The nanobody in these designs covers a surface made mostly of strands and loops on a bacterial SpoVT-AbrB domain-containing protein. The patch mixes nonpolar side chains with small polar ones, a lysine and an arginine. All structures and binding outcomes described here come from computation, not measurement.

Target sequence: MPQMTKGGKYIFGWSKIKKDGKLSLPTMVIKEYKLEKEKYIYIVSGSKQTGGFCVMPESLLSDSKLNSILVRNKCLAERSLKEGELILYKGRMYGWLSLNGTNVNIPQSLMDSLGVNIGDKLLAIRSSNIAFTMGFRGSLIDKANNFTGKIETF

Starting nanobody: QVQLQESGGGLVQAGGSLRLSCTTSGFLSGDYVNSWFRQAPGEEREFVGAIPTNGNLTDYADSVKGRFTISRDNAKNTFYLQMNSLKTEDTAVYYCAKRKLSPDPHTEVVPDYWGQGTQVTVSS

The two are predicted to dock like this:
């Protein structure tokens, strides 16, 4: 199920958490969000109940109406927080990660807070023109796990 | 049915301290952000501080940072607002609230549950 609805949720593929927390993003995510030129991403963390996290590339976030997240939180904008460390802002948990080519590394502390482990798969889902989700639990994840066709794993 | 109940409000002298409690009755599954809001007469309701049900991250309004501390005791289904160095401008009705934690940056951040409020009055 690579696309759920016209103009709705699109599934880019799975990303498997590899050794040292390495997560390779699907090629279509890289293309659609123009990640080739990005050095950093910002995240909105889920919880142990949901797992997963939402991703906003630095340049797309900065150019959007959501730029207030960076304006109001210098520790995110300047990345003076430790990579993967989270802050609470207006009811959401934000952090940043380095993007190296097509890969991010999920720090162990972030994996613990999400309740995910090496070997787990996260589903890459379009959320908006500036954000995609790396989902772990939910109805769409269940549908993807039960899909009889092929969803590429990266 | 989930209900939130504030307690601990009252009259206090400027420079004094007060501790508010918010107790949840009923079953509430999932991860929530526990928040305090306040509303002075003729003013809009304003954010005071927040702490998630799990973890030790906190968020505070600039006007209270350094004076107020939010904490929780999950075993008692209770979270707290410790208010120190109180000023007359802290006079308000204080509300506790809970919102289900969501990683979607596009959704509105609106509490799912509200308490009925407790009055805090700071006299000069």
């Amino acid at each position: 199920m690579p696309q759920m609805t016209k103009g709705g949720k699109y599934i880019f593929g799975w990303s498997k958490i590899k050794k040292d927390g390495k997560l390779s993003l699907p090629t279509m995510v890289i293309k659609e969000y123009k990640l080739e030129k990005e050095k950093y991403i910002y995240i909105v963390s889920g919880s142990k109940q949901t797992g997963g996290f939402c991703v906003m590339p630095e340049s797309l976030l900065s150019d959007s109406k959501l730029n207030s997240i960076l304006v109001r939180n210098k520790c995110l904008a300047e990345r003076s927080l430790k990579e993967g460390e989270l802050i609470l802002y207006k009811g959401r948990m934000y952090g940043w990660l380095s993007l190296n080519g097509t890969n991010v590394n999920i720090p162990q502390s972030l994996m613990d807070s999400l309740g995910v482990n090496i070997g787990d798969k996260l589903l890459a889902i379009r959320s908006s023109n500036i954000a995609f989700t790396m989902g772990f639990r939910g109805s769409l994840i269940d549908k993807a796990n039960n899909f009889t066709g092929k969803i590429e794993t990266f | 049915q989930v209900q939130l109940q504030e307690s601990g409000g009252g009259l206090v002298q400027a420079g004094g301290s007060l501790r508010l409690s918010c107790t949840t009755s009923g079953f509430l599954s999932g991860d929530y952000v526990n928040s305090w809001f306040r509303q002075a007469p003729g003013e809009e309701r304003e954010f005071v501080g927040a702490i998630p049900t799990n973890g030790n991250l906190t968020d505070y309004a600039d006007s209270v940072k350094g004076r107020f501390t939010i904490s929780r005791d999950n075993a008692k289904n209770t979270f707290y607002l410790q208010m120190n160095s109180l000023k007359t401008e802290d006079t308000a009705v204080y509300y506790c609230a809970k919102r289900k934690l969501s990683p979607d940056p596009h959704t509105e951040v609106v509490p799912d549950y509200w308490g009925q409020g407790t009055q805090v009055t700071v006299s000069s």

Numbering runs sequentially along each chain, not by an antibody scheme. At the start, the binder's CDR1 meets target S47, Q49 and G91, and CDR2 lies along the target stretch from L86 to M93. CDR3 reaches target V44, L66, R92, S128 and their neighbors. Each design is made from the running best, initially this starting nanobody, and compared with it.

Design 1 is D to F at position 59 in CDR2, where the aspartate rests against target L88 and hydrogen bonds to the backbone of target K90. It ranks far lower. No reliable pose emerges, plausibly because phenylalanine is bulky and cannot make that bond.

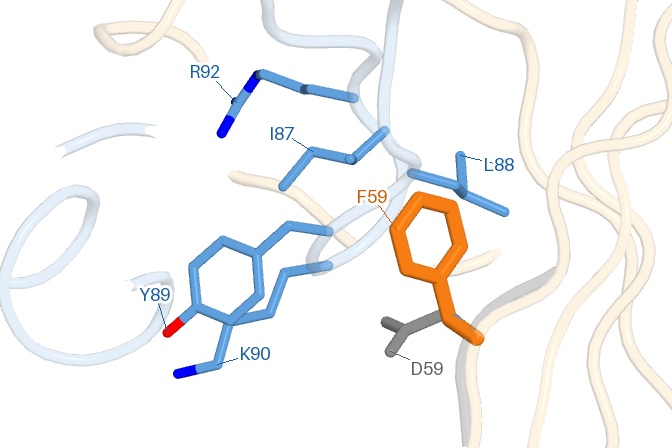
D to F at position 59, overlaid on the earlier pose, with the old side chain gray, the new one orange, and target residues including L88 and K90 blue. Dashes in these pictures mark polar contacts in a single prediction; the description keeps to bonds found in a majority of the models.

Design 2 combines P to A at position 103 with D to P at position 104, both in CDR3. P103 lies against target V44 and G46, and the backbone of D104 hydrogen bonds to target R92. Predicted binding is greatly reduced, and the binder's placement is uncertain. Proline restricts backbone angles, so moving it may reshape the loop, though the two effects cannot be separated.

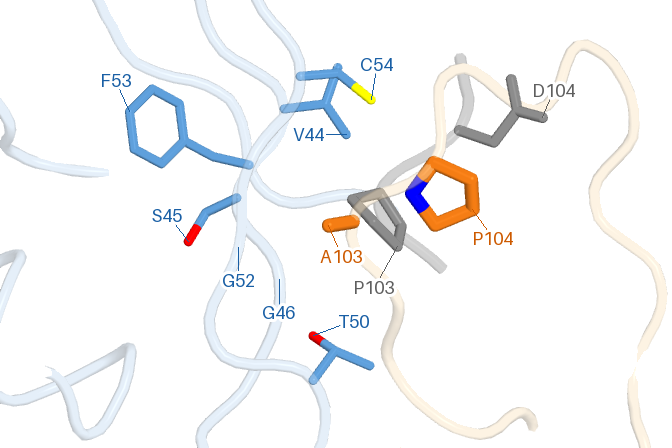
P to A at position 103 and D to P at position 104, with target V44, G46 and C54.

Design 3 makes D to N at position 31 in CDR1. The aspartate touches and hydrogen bonds to target S47, while its backbone bonds to target Q49. The design ranks lower and has no dependable pose. Asparagine is nearly the same size, which suggests that the charged carboxylate is the better partner for the serine.

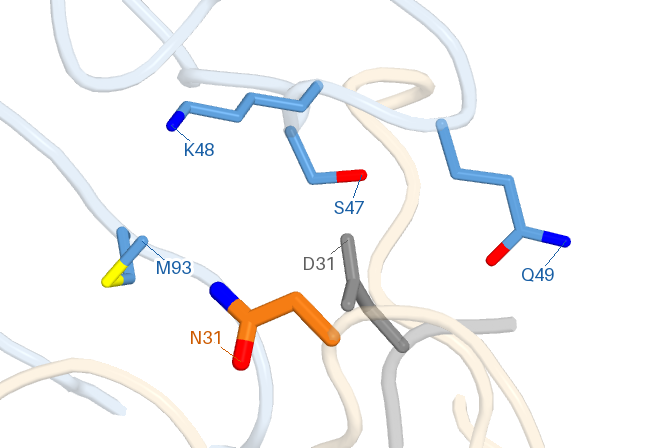
D to N at position 31, with target S47, K48 and Q49.

Design 4 pairs V to A at position 33 in CDR1 with D to W at position 104. V33 sits against target G91, and D104 makes its backbone bond to target R92. The pair ranks far lower. Without a trustworthy pose, the result cannot be assigned to either mutation.

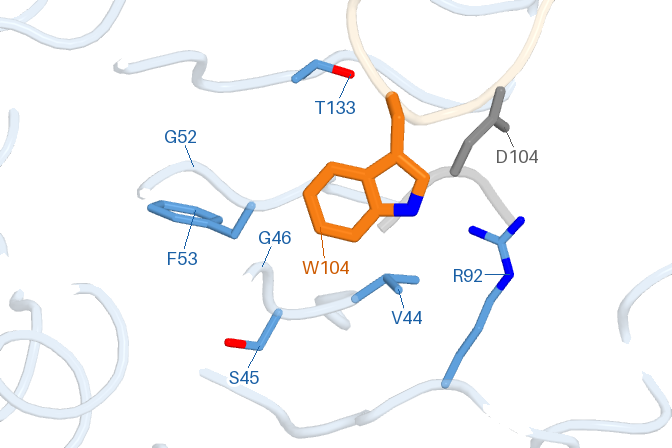
D to W at position 104, with target V44, F53 and R92.

Design 5 takes D to W at position 104 alone, again replacing the residue whose backbone bonds to target R92. Predicted binding is sharply reduced, with no settled pose, so this mutation is damaging even with binder V33 intact. A backbone contact does not explain a side-chain preference, but the large indole may not fit the loop's bound shape.

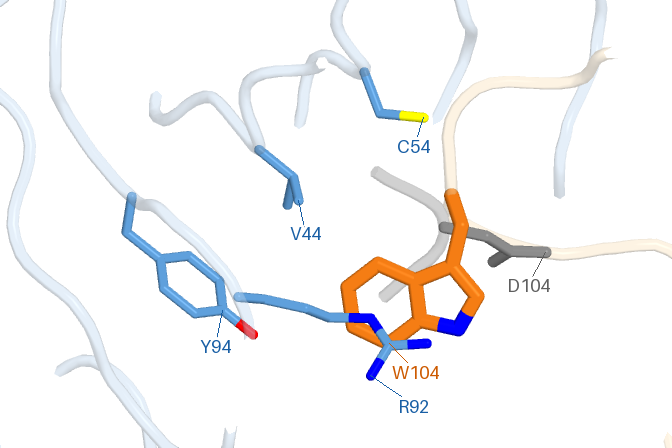
D to W at position 104, with target V44, C54, R92 and Y94.

Design 6 is I to W at position 51, a CDR2 residue that only grazes target L88. It ranks lower, and its docking is uncertain. So faint a contact explains little; tryptophan may instead disturb the nanobody's own packing beneath CDR2.

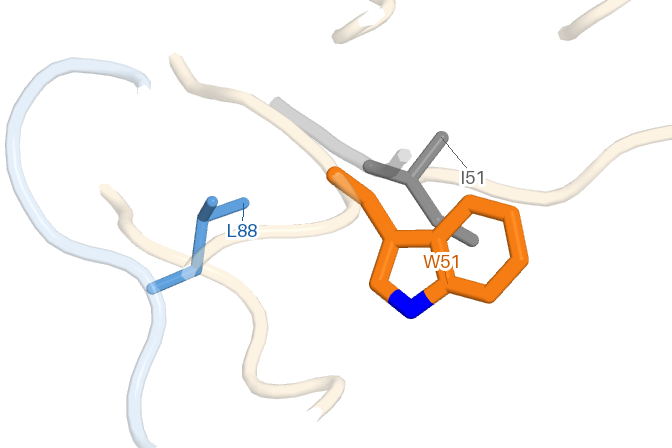
I to W at position 51, overlaid on the earlier pose, with target L88.

Design 7 puts D to I at position 59, replacing the contact with target L88 and the bond to the target K90 backbone. Predicted binding is greatly reduced. The complex cannot be modelled with confidence, and a nonpolar partner for the leucine seems a poor substitute for the hydrogen bond.

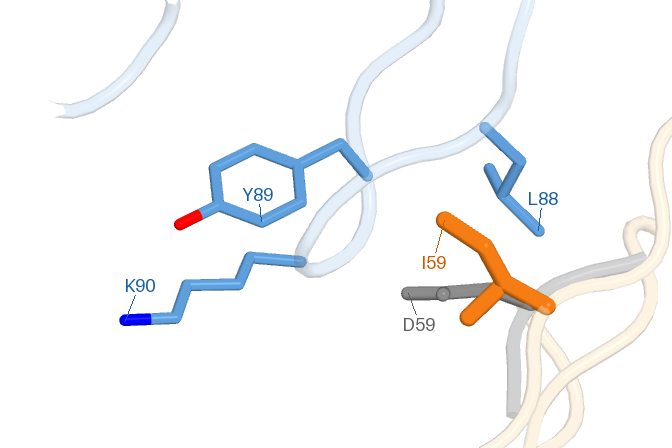
D to I at position 59, overlaid on the earlier pose, with target L88, Y89 and K90.

Design 8 joins D to W at position 59 with V to E at position 109 in CDR3. Both old residues meet target K90, D59 by bonding to its backbone and V109 by packing. This design ranks far lower and finds no convincing placement. Glutamate could in principle pair with the lysine, but its own effect is hidden in the combination.

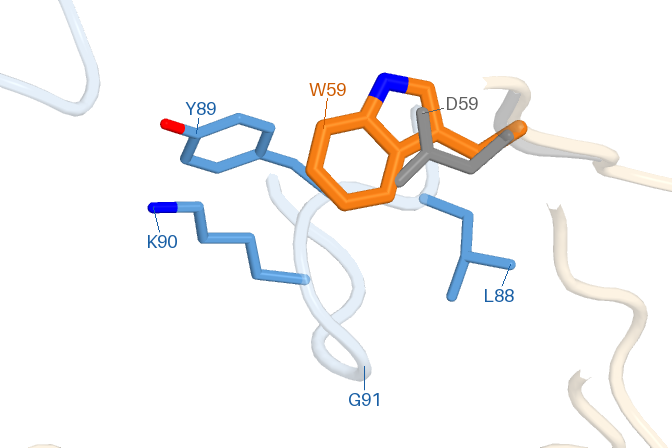
D to W at position 59, overlaid on the earlier pose, with target L88 through G91.

Design 9 is L to F at position 101 in CDR3, where the leucine contacts target S47 and M93. Predicted binding is improved, and this becomes the running best. F101 lies against target G46 and M93. Glycine leaves its backbone exposed and methionine packs well with aromatic rings, so a flat ring probably suits this spot. The gain comes even though binder T107 loses its side-chain bond to target R92 and binder V109 eases away from target K90.

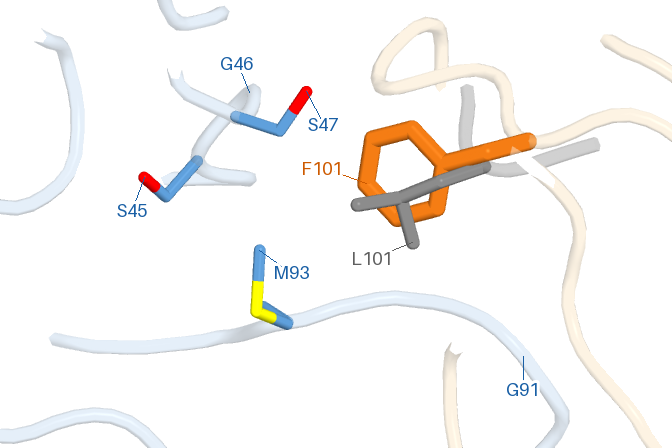
L to F at position 101, with target G46, S47 and M93.

Design 10, carrying F101, adds T to V at position 107 in CDR3. At this stage the threonine bonds to target R92 only through its own backbone. The design ranks lower. V107 keeps that bond, so the contacts do not explain the drop. Valine has a similar shape, which hints that a hydroxyl is preferable to a methyl beside the arginine.

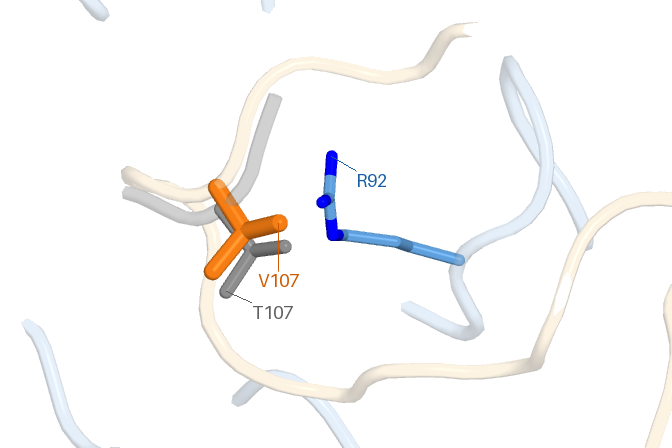
T to V at position 107, with target R92.

Design 11 makes D to T at position 31. In the running best, the aspartate hydrogen bonds to target S47 and meets target Q49 through packing and a backbone bond. Predicted binding is much reduced, leaving no reliable pose. Threonine is polar but neutral and branched, and probably cannot reproduce the carboxylate's interaction.

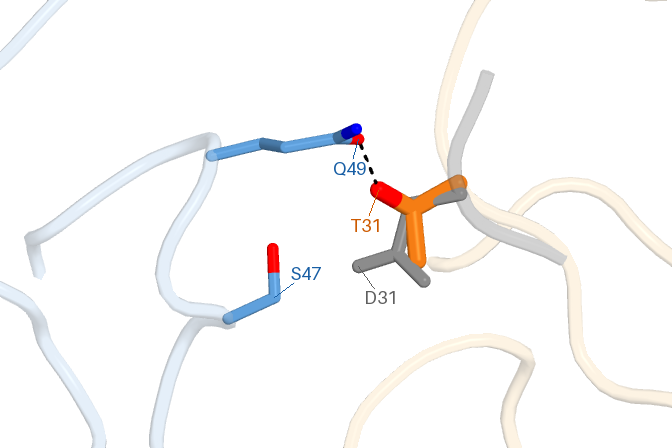
D to T at position 31, with target S47 and Q49.

Design 12 combines D to W at position 59 with H to S at position 106 in CDR3. D59 touches target L88 and Y89 and bonds to the K90 backbone, while binder H106 bonds to target S128 and rests on it and I130. The combination ranks far lower. Its pose is unresolved, and disrupting either polar contact could be responsible.

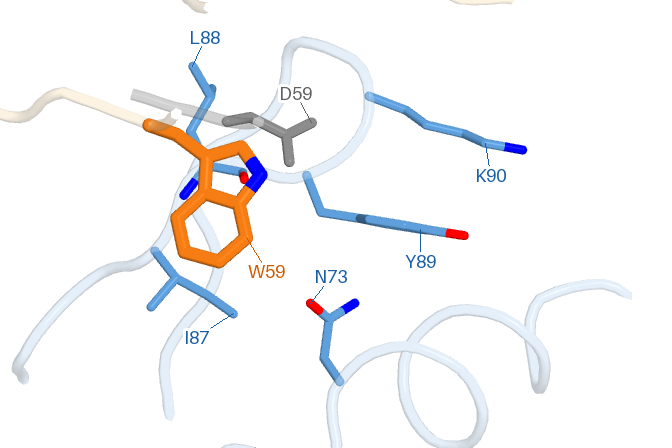
D to W at position 59, with target L88, Y89 and K90.

Design 13 brings R to H at position 99 and V to P at position 109, both in CDR3. R99 contacts target G91 and bonds to its backbone, but sits near the like charge of target R92. Binder V109 only brushes target K90 and R92. The design ranks higher, and both mutations join F101 in the running best.

H99 now makes only slight contact with target G91, P109 packs against target R92, and binder T107 regains its side-chain bond to that arginine. Relief of charge repulsion may outweigh the lost bond to the glycine, and proline may steady the loop. Neither mutation is tested alone, so the credit belongs to the pair.

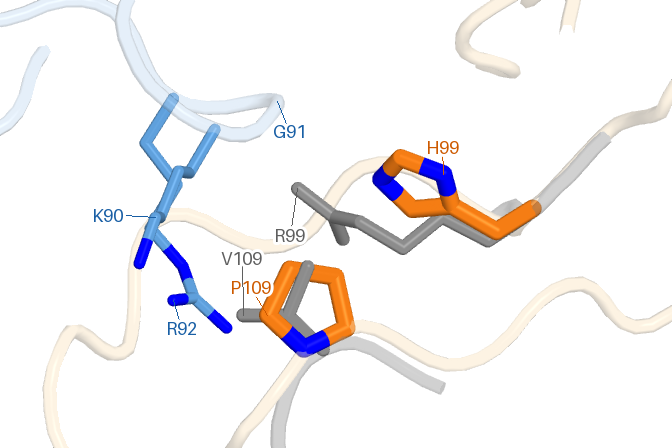
R to H at position 99 and V to P at position 109, with target K90, G91 and R92.

Design 14 is D to L at position 31, where the aspartate bonds to target S47 and leans on target Q49. It ranks far below the running best, with no credible pose. Leucine's side chain cannot hydrogen bond, and since asparagine and threonine also fall short, the site appears to favor the carboxylate itself.

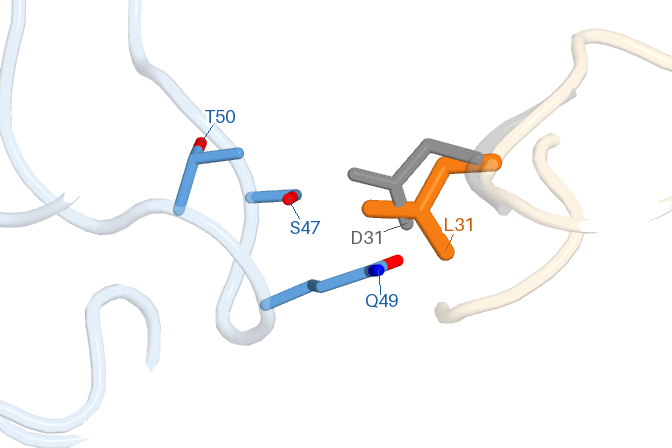
D to L at position 31, overlaid on the earlier pose, with target S47, Q49 and T50.

Design 15 makes D to K at position 59, which still touches target L88 and bonds to the target K90 backbone. A large reduction in predicted binding follows, and the placement is uncertain. Lysine's charged side chain cannot accept a hydrogen bond and may also be repelled by the target lysine.

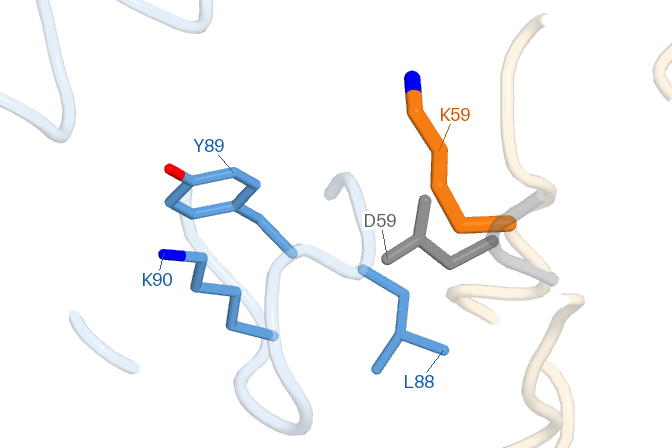
D to K at position 59, overlaid on the earlier pose, with target L88, Y89 and K90.

Design 16 pairs A to P at position 50 with N to L at position 54, both in CDR2. The alanine just reaches target L88, and the asparagine just reaches target Q49. The pair ranks far lower and yields no dependable pose. These marginal contacts do not account for the loss; a change in the shape of CDR2 is one possibility.

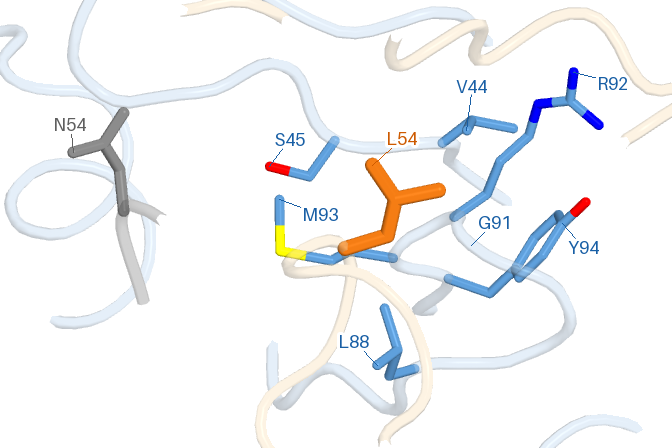
N to L at position 54, overlaid on the earlier pose, with target residues including L88, G91 and M93.

Design 17 combines D to M at position 59 with H to M at position 106. D59 meets target L88 and K90, and binder H106 lies among target L66, S128 and I130, bonding to the serine. Predicted binding is greatly reduced. No pose is well supported, perhaps because methionine offers packing without replacing either hydrogen bond. The share due to each mutation is unknown.

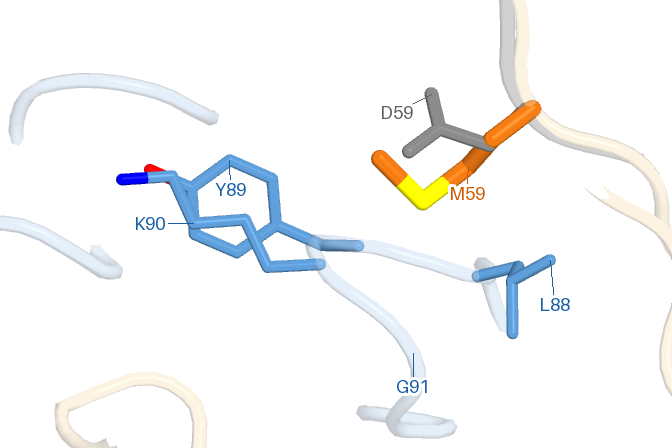
D to M at position 59, overlaid on the earlier pose, with target L88 through G91.

Design 18 is L to F at position 57 in CDR2, where the leucine nestles against target L86, I87 and M93. It ranks far lower. F57 still contacts target L86 and M93 but loses I87, and binder P52 comes away from target L88, while binder D31 gains packing on target S47. The larger, rigid ring probably shifts CDR2 out of a close fit.

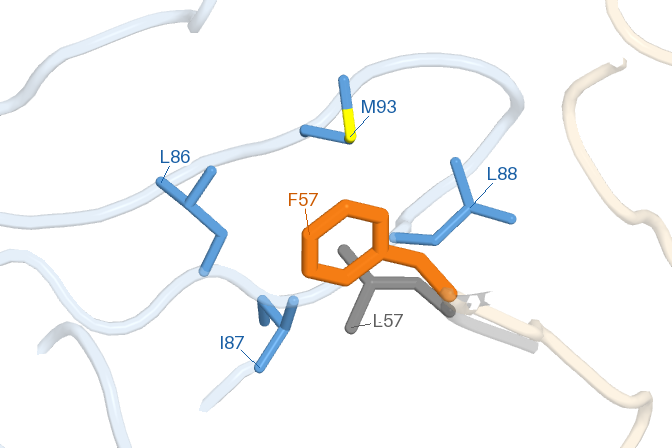
L to F at position 57, with target L86, I87, L88 and M93.

The best overall is design 13, carrying R to H at position 99, L to F at position 101 and V to P at position 109. It ranks far higher than the start, and its predicted interface is moderately confident.

Final nanobody: QVQLQESGGGLVQAGGSLRLSCTTSGFLSGDYVNSWFRQAPGEEREFVGAIPTNGNLTDYADSVKGRFTISRDNAKNTFYLQMNSLKTEDTAVYYCAKHKFSPDPHTEPVPDYWGQGTQVTVSS

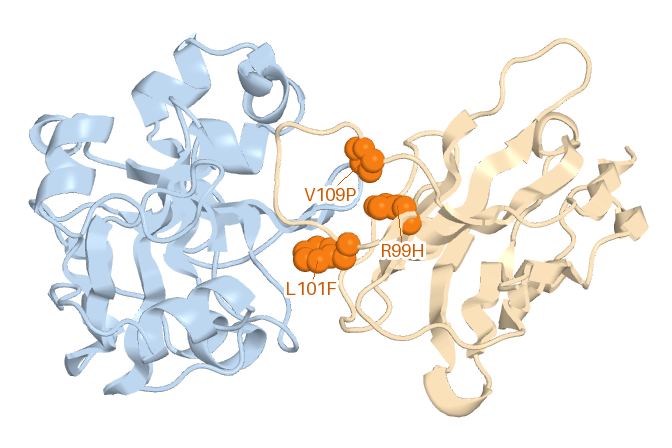
The whole final complex, with the target pale blue, the binder pale orange, and side chains that differ from the start as orange spheres.

The predictions favor aspartate at binder positions 31 and 59, where it bonds to target S47 and the target K90 backbone respectively. Every replacement tried at either position ranks lower. For packing, the favored shape depends on the site: phenylalanine at binder position 101, over target G46, S47 and M93, but leucine at binder position 57, against target L86, I87 and M93.

Around target R92, the predictions favor binder D104 and T107, together with H99 and P109, a pair that removes a nearby positive charge and adds packing. Binder P103, P105 and H106 cover target V44, M56, L66, S128 and I130. They are reasonable to keep, although P105 is never varied and the other two change only alongside other mutations. The changes to avoid in the binder, according to the predictions, are trading D31 or D59 for nonpolar bulk, reversing the charge at position 59, placing tryptophan at position 51 or 104, and placing phenylalanine at position 57.